The target is a DUF1795 domain-containing protein from Frischella perrara, and the sequence used here may be just one domain of it.

Target sequence: MNQQAQLYTYQFNEGQLILPEAYQDDSVQILKLPHKQANLIITRTILKAQQTEDSYFKQQIALLKKEMRHLIVGDRVMTTLGGEKAIEAKQVQIQFENKGVVLYQFLLTTVRPDSSHLLVLTYSQPRPLTEADNQCWQAIKDSFIPA

The binder is an 82-residue minibinder that starts as: QSDDYEPYPLTMELPESDEDGARSEKNLDVSDGDEYRLSVTKDGDKAKITLEKIDGDKSEVLSEKTVDADNSPFLIQFELPV

The site takes in a stretch of target strand from Val28 to Lys32, neighbouring strand residues such as Ile41, Phe96 and Leu103, a helical face running from Gln59 to Glu67, and nearby loops. Every structure here is a model, and every gain, loss or lack of change is a computed estimate, with nothing measured.

Each variant makes one edit to the parent, meaning the best design so far. The first parent is the starting design, which the modelling cannot place reliably on the target.

## Variant 1: Asp29Arg

Asp29Arg, in the binder's second strand, gives a poorer predicted binder. It replaces a short, negative side chain with a long, positive one. Neither version settles into a trustworthy position on the target, so no contact explains the drop, and the starting design remains the parent.

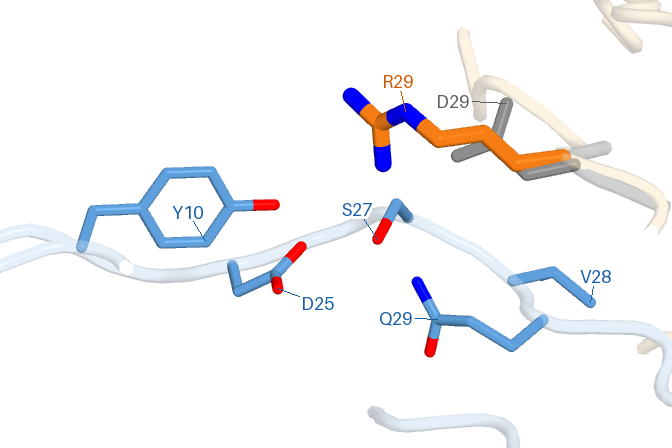
Asp29Arg near target Tyr10, Asp25, Ser27, Val28 and Gln29, with the old side chain in gray, the new one in orange and target residues in blue. In every panel, a dashed line is a polar contact in that particular model; the discussion ignores those that don't recur across predictions.

## Variant 2: Asp32Asn

With Asp32Asn, in a binder loop, predicted binding is reduced. The amide keeps roughly the shape of aspartate while removing its charge. Placement is uncertain before and after, so the loss cannot be tied to a particular charge pair.

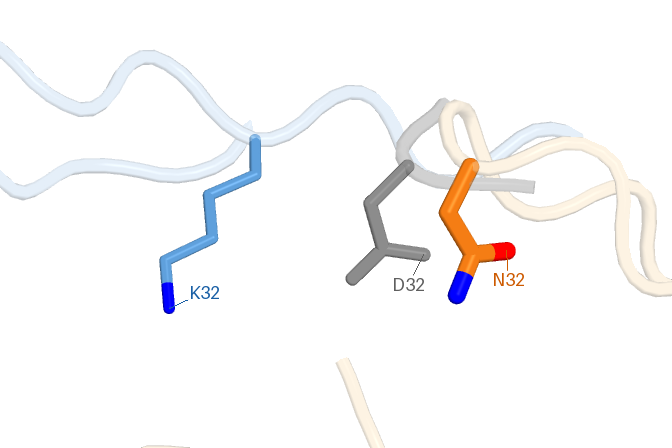
Asp32Asn shown with target Lys32.

## Variant 3: Thr11Ser

Thr11Ser ranks worse than the parent. This first-strand edit keeps the hydroxyl and removes a methyl group. Threonine generally suits strands better than serine, which may matter, but there is no dependable interface in which to check.

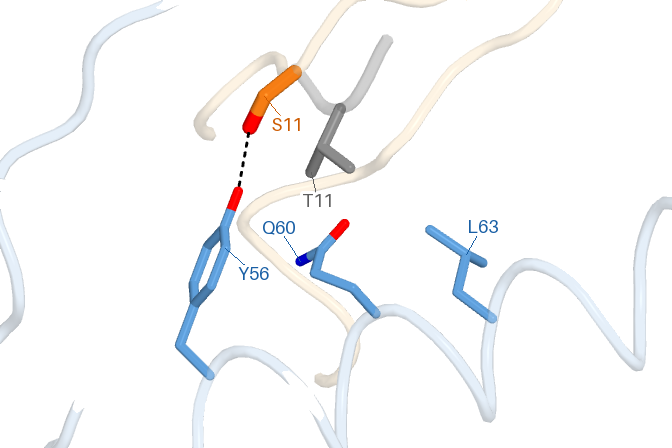
Thr11Ser beside target Tyr56, Gln60 and Leu63.

## Variant 4: Glu13Leu

The binder loop edit Glu13Leu makes the modelled interaction weaker. A carboxylate gives way to a hydrophobic group that can form neither salt bridges nor side-chain hydrogen bonds. The binding geometry stays unresolved, and Glu13 is kept.

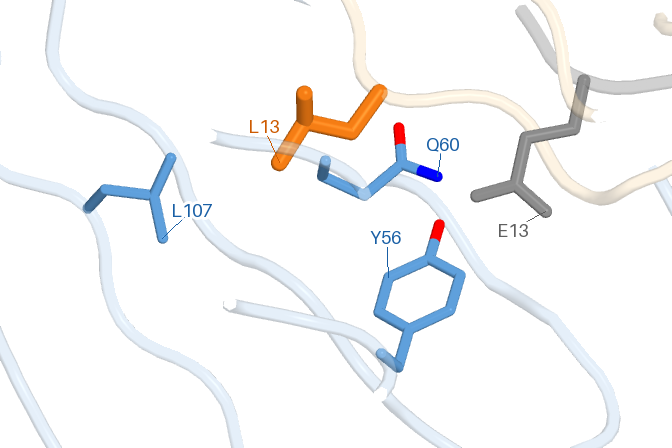
Glu13Leu with target Tyr56, Gln60 and Leu107, the old binder overlaid on the new pose.

## Variant 5: Leu80Ile

Leu80Ile, in the binder's sixth strand, is predicted to bind more weakly. The two residues are equal in size and differ in where they branch. With neither design convincingly docked, the reason is unclear.

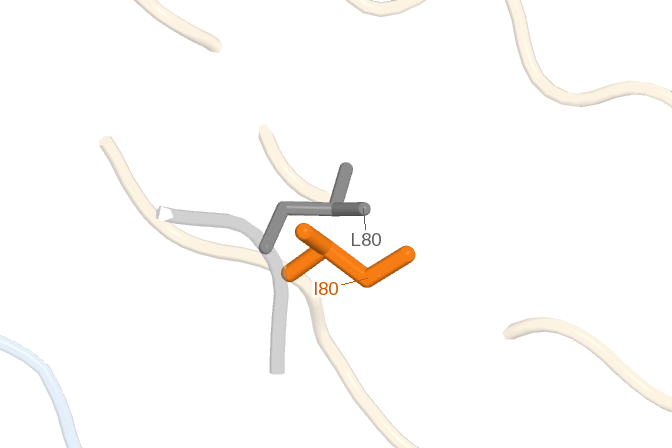
Leu80Ile, with the old binder overlaid on the new pose and no target residue near enough to draw.

## Variant 6: Leu10Ala

Predicted binding falls with Leu10Ala. Trimming this first-strand side chain to a methyl group leaves less hydrophobic surface to bury, either within the binder or against the target. The models are too uncertain to say whether that is the cause.

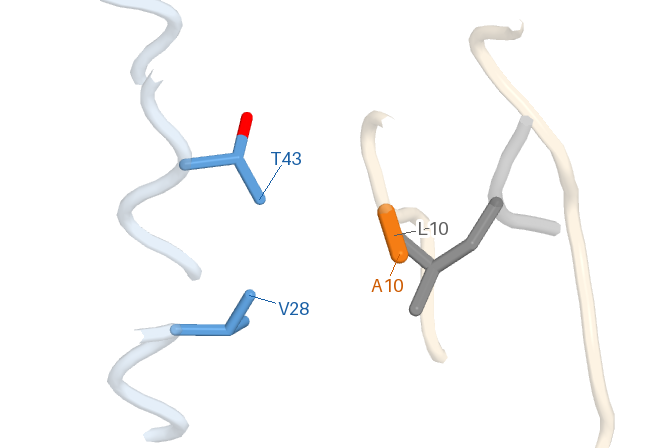
Leu10Ala next to target Val28 and Thr43.

## Variant 7: Glu79Phe

Glu79Phe is a poorer predicted binder than its parent. It puts an aromatic ring on the sixth strand in place of a negative charge. The added hydrophobic surface does not produce a well-defined complex.

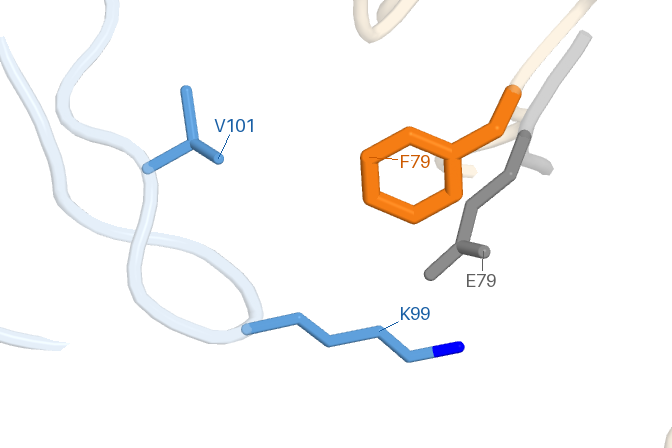
Glu79Phe alongside target Lys99 and Val101.

## Variant 8: Tyr5Met

For Tyr5Met, in the first strand, the modelled interaction gets weaker. A rigid ring and its hydroxyl are exchanged for a flexible, nonpolar chain. Neither residue has contacts reliable enough to interpret.

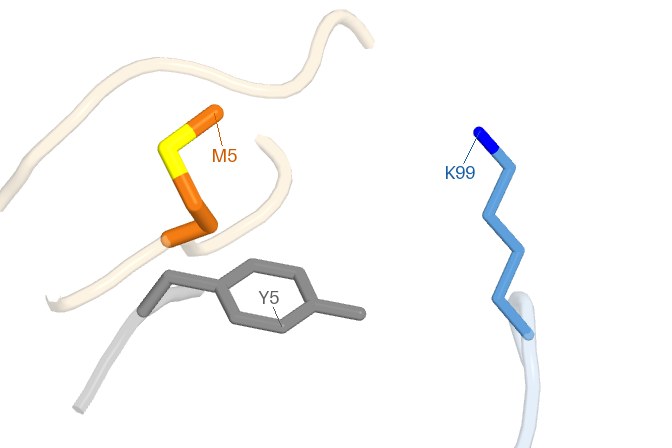
Tyr5Met shown with target Lys99.

## Variant 9: Pro7Ala

Pro7Ala ranks below the parent. Alanine frees a first-strand backbone that proline holds in a narrow range of angles. Lost rigidity is one possible cost, although the binder's position remains too doubtful to confirm it.

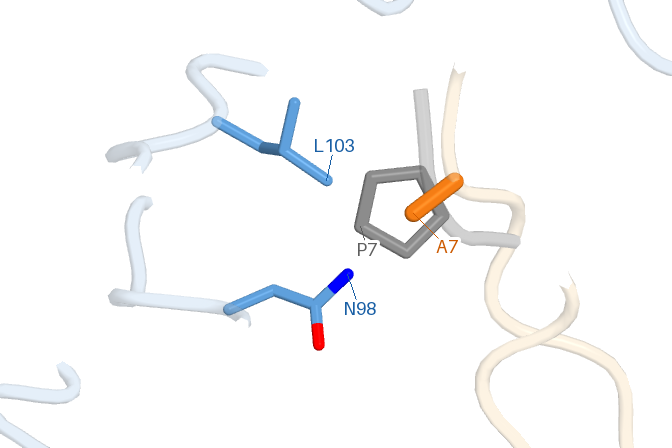
Pro7Ala near target Asn98 and Leu103.

## Variant 10: Leu10Tyr

Leu10Tyr also reduces predicted binding. Both a smaller residue and a larger aromatic one have now done worse at this binder position. That may reflect a preference for a medium-sized aliphatic side chain, but no credible docking supports the idea in these comparisons.

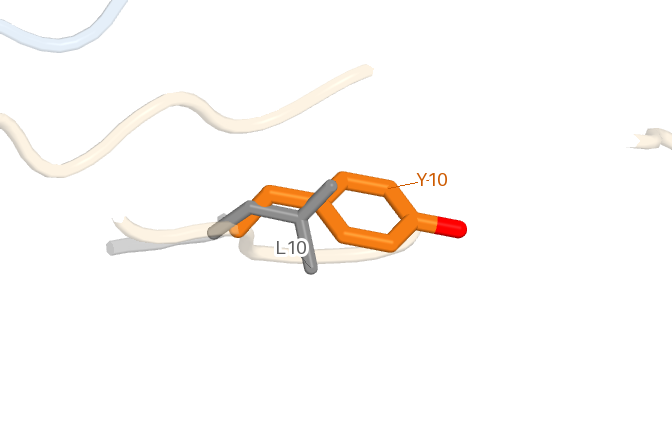
Leu10Tyr, with the old binder superimposed on the new pose and no target residue within drawing range.

## Variant 11: Tyr8Trp

The Tyr8Trp variant is predicted to bind more weakly. This first-strand position stays aromatic, but gains bulk and loses its hydroxyl. The complex is still ill-defined, so those effects cannot be separated.

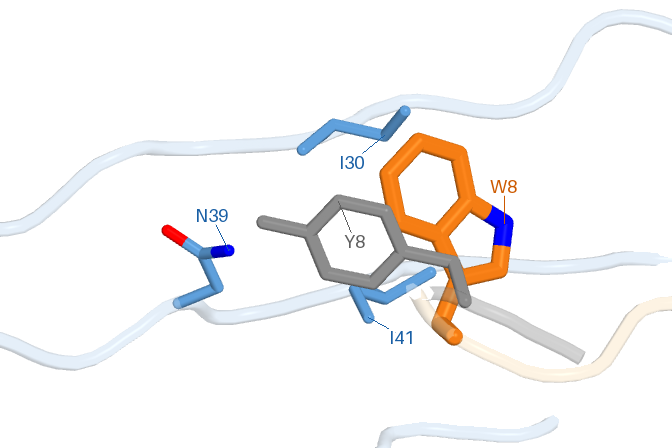
Tyr8Trp among target Ile30, Asn39 and Ile41.

## Variant 12: Tyr8Gly

Tyr8Gly gives a weaker modelled interaction. Glycine removes the side chain altogether and tends to destabilise strands. Tyrosine outranks both replacements, though these uncertain placements do not show why.

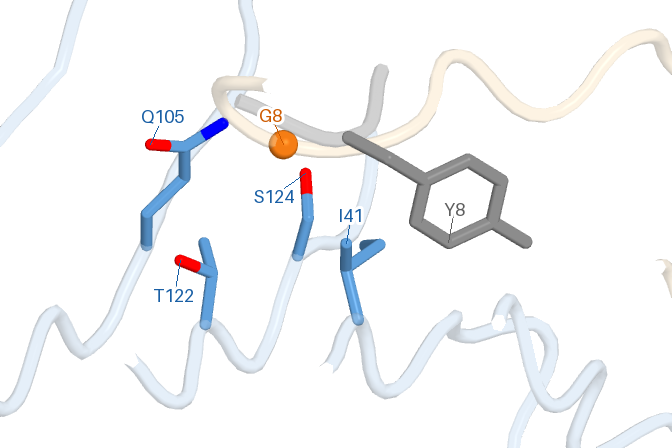
Tyr8Gly with target Ile41, Gln105, Thr122 and Ser124, the old binder overlaid on the new pose.

## Variant 13: Val30Leu

Val30Leu, in the second strand, ranks worse. Leucine is longer and lacks the branch next to the backbone that makes valine a good strand residue. Again there are no trustworthy contacts to compare, and the parent is still the starting design.

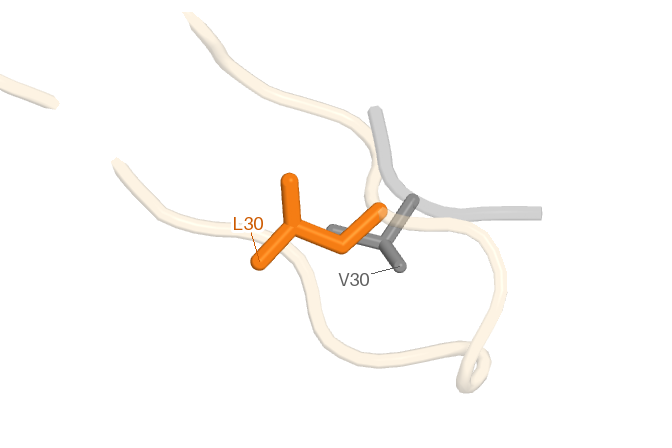
Val30Leu, with the old binder superimposed on the new pose and no target residue close enough to show.

## Variant 14: Gln77Pro

With Gln77Pro, in the sixth strand, predicted binding is improved. The glutamine version has no reliable placement, whereas the proline version has one, with Pro77 just grazing target Met68 and Asn98.

Such light contact is unlikely to explain the gain alone. Proline restricts the backbone and removes a flexible polar side chain, so it may help this part of the binder take a shape that fits the site. This variant becomes the parent.

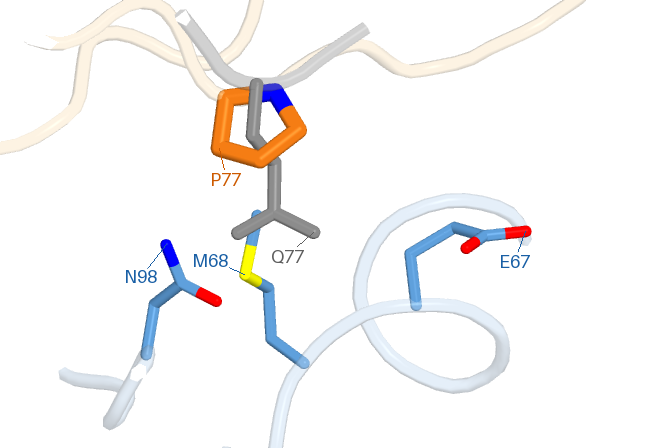
Gln77Pro near target Glu67, Met68 and Asn98.

## Variant 15: Pro9Ile

Pro9Ile is a much poorer predicted binder. In the parent, Pro9 in the first strand rests against target Phe96. With isoleucine, the binder can no longer be placed with confidence at all.

A larger hydrophobic residue might seem a natural partner for phenylalanine, but isoleucine is bulky right beside the backbone and may not fit this spot. The edit is discarded.

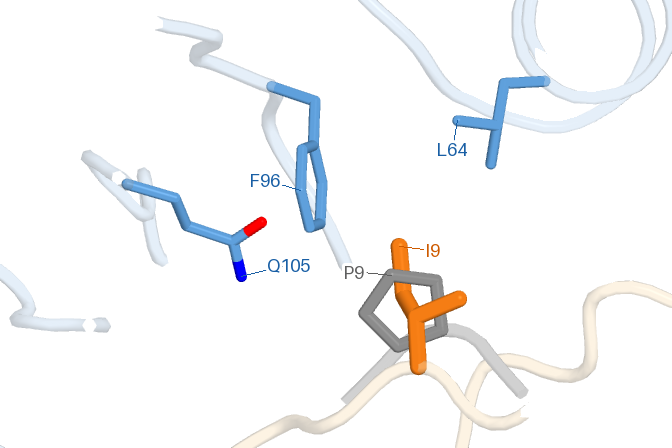
Pro9Ile beside target Leu64, Phe96 and Gln105.

## Variant 16: Asp29Arg

Asp29Arg, now made on the parent carrying Pro77, is predicted to bind far more tightly. Binder Asp29 forms backbone-to-backbone hydrogen bonds with target Val28 and Ile30, and also hydrogen bonds to target Gln29. Arginine keeps the backbone pairing and loses the Gln29 bond. Elsewhere, binder Tyr8 gains contact with target Leu103 and Ser124, while binder Lys26 comes away from target Val28.

Arginine's own contacts do not account for so large a gain. It generally suits a strand better than aspartate does, and it makes this acidic binder less negative, either of which could help. The same edit ranked worse in variant 1, so its benefit appears to depend on Pro77, perhaps because the strand first needs a settled position against the target. Arg29 is carried forward with Pro77.

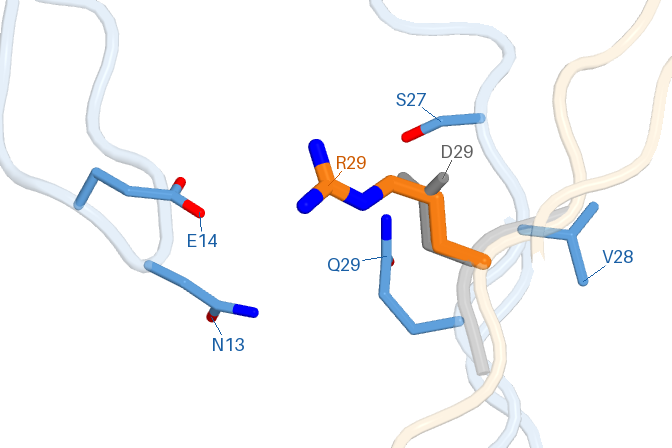
Asp29Arg with target Asn13, Glu14, Ser27, Val28 and Gln29.

## Variant 17: Glu13Phe

Glu13Phe makes the modelled interaction much weaker. In the parent, binder Glu13 forms a salt bridge with target Lys48. Phenylalanine lies against that lysine but cannot pair with its charge. The binder also shifts on the target, and its Leu80 loses contact with target Lys32.

The salt bridge probably helps hold the binder in position. Leucine also did worse here in variant 4, which fits a preference for an acidic residue over a hydrophobic one. The parent is unchanged.

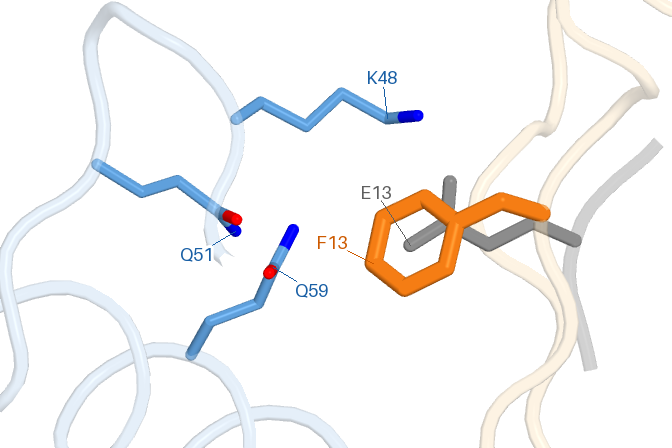
Glu13Phe near target Lys48, Gln51 and Gln59.

## Variant 18: Pro7Leu

Predicted binding drops sharply with Pro7Leu. Binder Pro7 nestles against target Asn98, Val101 and Leu103, and leucine keeps Asn98 and Leu103 but misses Val101. Its binder neighbours Glu6 and Tyr8 both lose contact with target Leu103, although binder Lys26 returns to target Val28.

Because the losses spread along the strand, proline's compact ring and fixed backbone probably help position the whole segment. That would also fit the poorer result with alanine in variant 9. Pro7 stays.

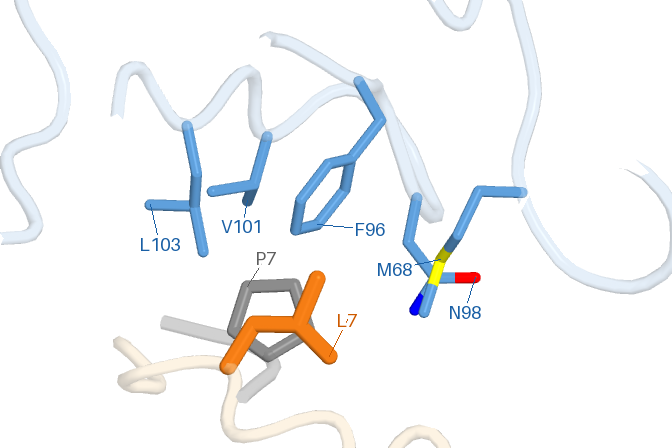
Pro7Leu among target Met68, Phe96, Asn98, Val101 and Leu103.

## Variant 19: Pro9Asn

Pro9Asn is a better predicted binder. In this parent, binder Pro9 touches target Leu64, Met68 and Phe96, and asparagine retains only Met68. The neighbouring binder residues rearrange. Glu6 gives up its hydrogen bond to target Asn39 and its contact with Leu103, and forms a salt bridge with target Lys32. Tyr8 trades packing against target Asn39 for packing against Ile30, and gains a backbone hydrogen bond to target Asn98.

The benefit seems to come through those neighbours, with the strand free to reseat once the proline ring is gone. Removing proline is evidently not enough, since isoleucine did much worse on an earlier parent. Asparagine's smaller, polar side chain and tolerance of unusual backbone angles may make the difference. The edit is kept.

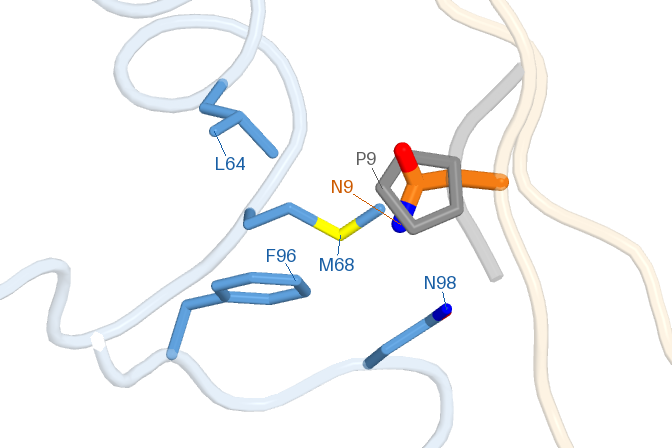
Pro9Asn with target Leu64, Met68, Phe96 and Asn98.

## The best design and what the target favors

Variant 19 is the best design overall, combining Gln77Pro, Asp29Arg and Pro9Asn. It ranks far above the start, and its interface is predicted with confidence.

Final sequence: QSDDYEPYNLTMELPESDEDGARSEKNLRVSDGDEYRLSVTKDGDKAKITLEKIDGDKSEVLSEKTVDADNSPFLIPFELPV

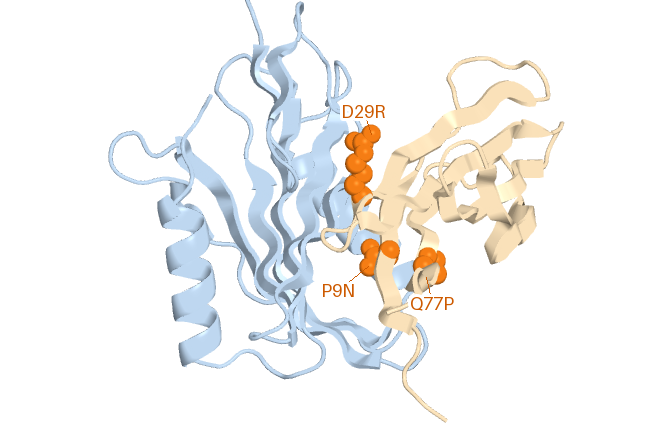
The whole final complex, with the target in pale blue, the binder in pale orange and the side chains that differ from the start as orange spheres.

The predictions favor a binder that pairs a strand with the target's Val28 to Ile30 segment. Binder Asn27, Arg29 and Ser31 supply the backbone hydrogen bonds, and in the final model Arg29 also bonds to target Ser27. Around this pairing, binder Leu10, Lys26 and Leu28 cover target Val28, while Val30 lies against target Ile30 and Lys32. Arginine is preferred to aspartate at binder position 29, but only with Pro77 in place.

Along the binder's first strand, the models favor specific shapes. Proline at position 7 fits against target Asn98, Val101 and Leu103. Tyrosine at 8 packs against target Ile30 and Ile41 and hydrogen bonds to Asn39. Asparagine suits position 9, beside target Met68, and Thr11 hydrogen bonds to target Gln60.

Acidic side chains meet the target's lysines, with binder Glu6 pairing with Lys32 and Glu13 with Lys48. The target helix has nonpolar partners in binder Pro73, against Leu63, and Leu75, against Leu63, Leu64 and Glu67, though neither binder position was varied.

The clearest things to avoid, by these predictions, are an aromatic ring in place of Glu13, leucine in place of Pro7 and isoleucine at position 9. Each offers more hydrophobic bulk, yet each greatly weakens the modelled interaction. The losses on the starting design are less informative because its placement is uncertain, and Asp29Arg shows that such a result can reverse once the parent changes.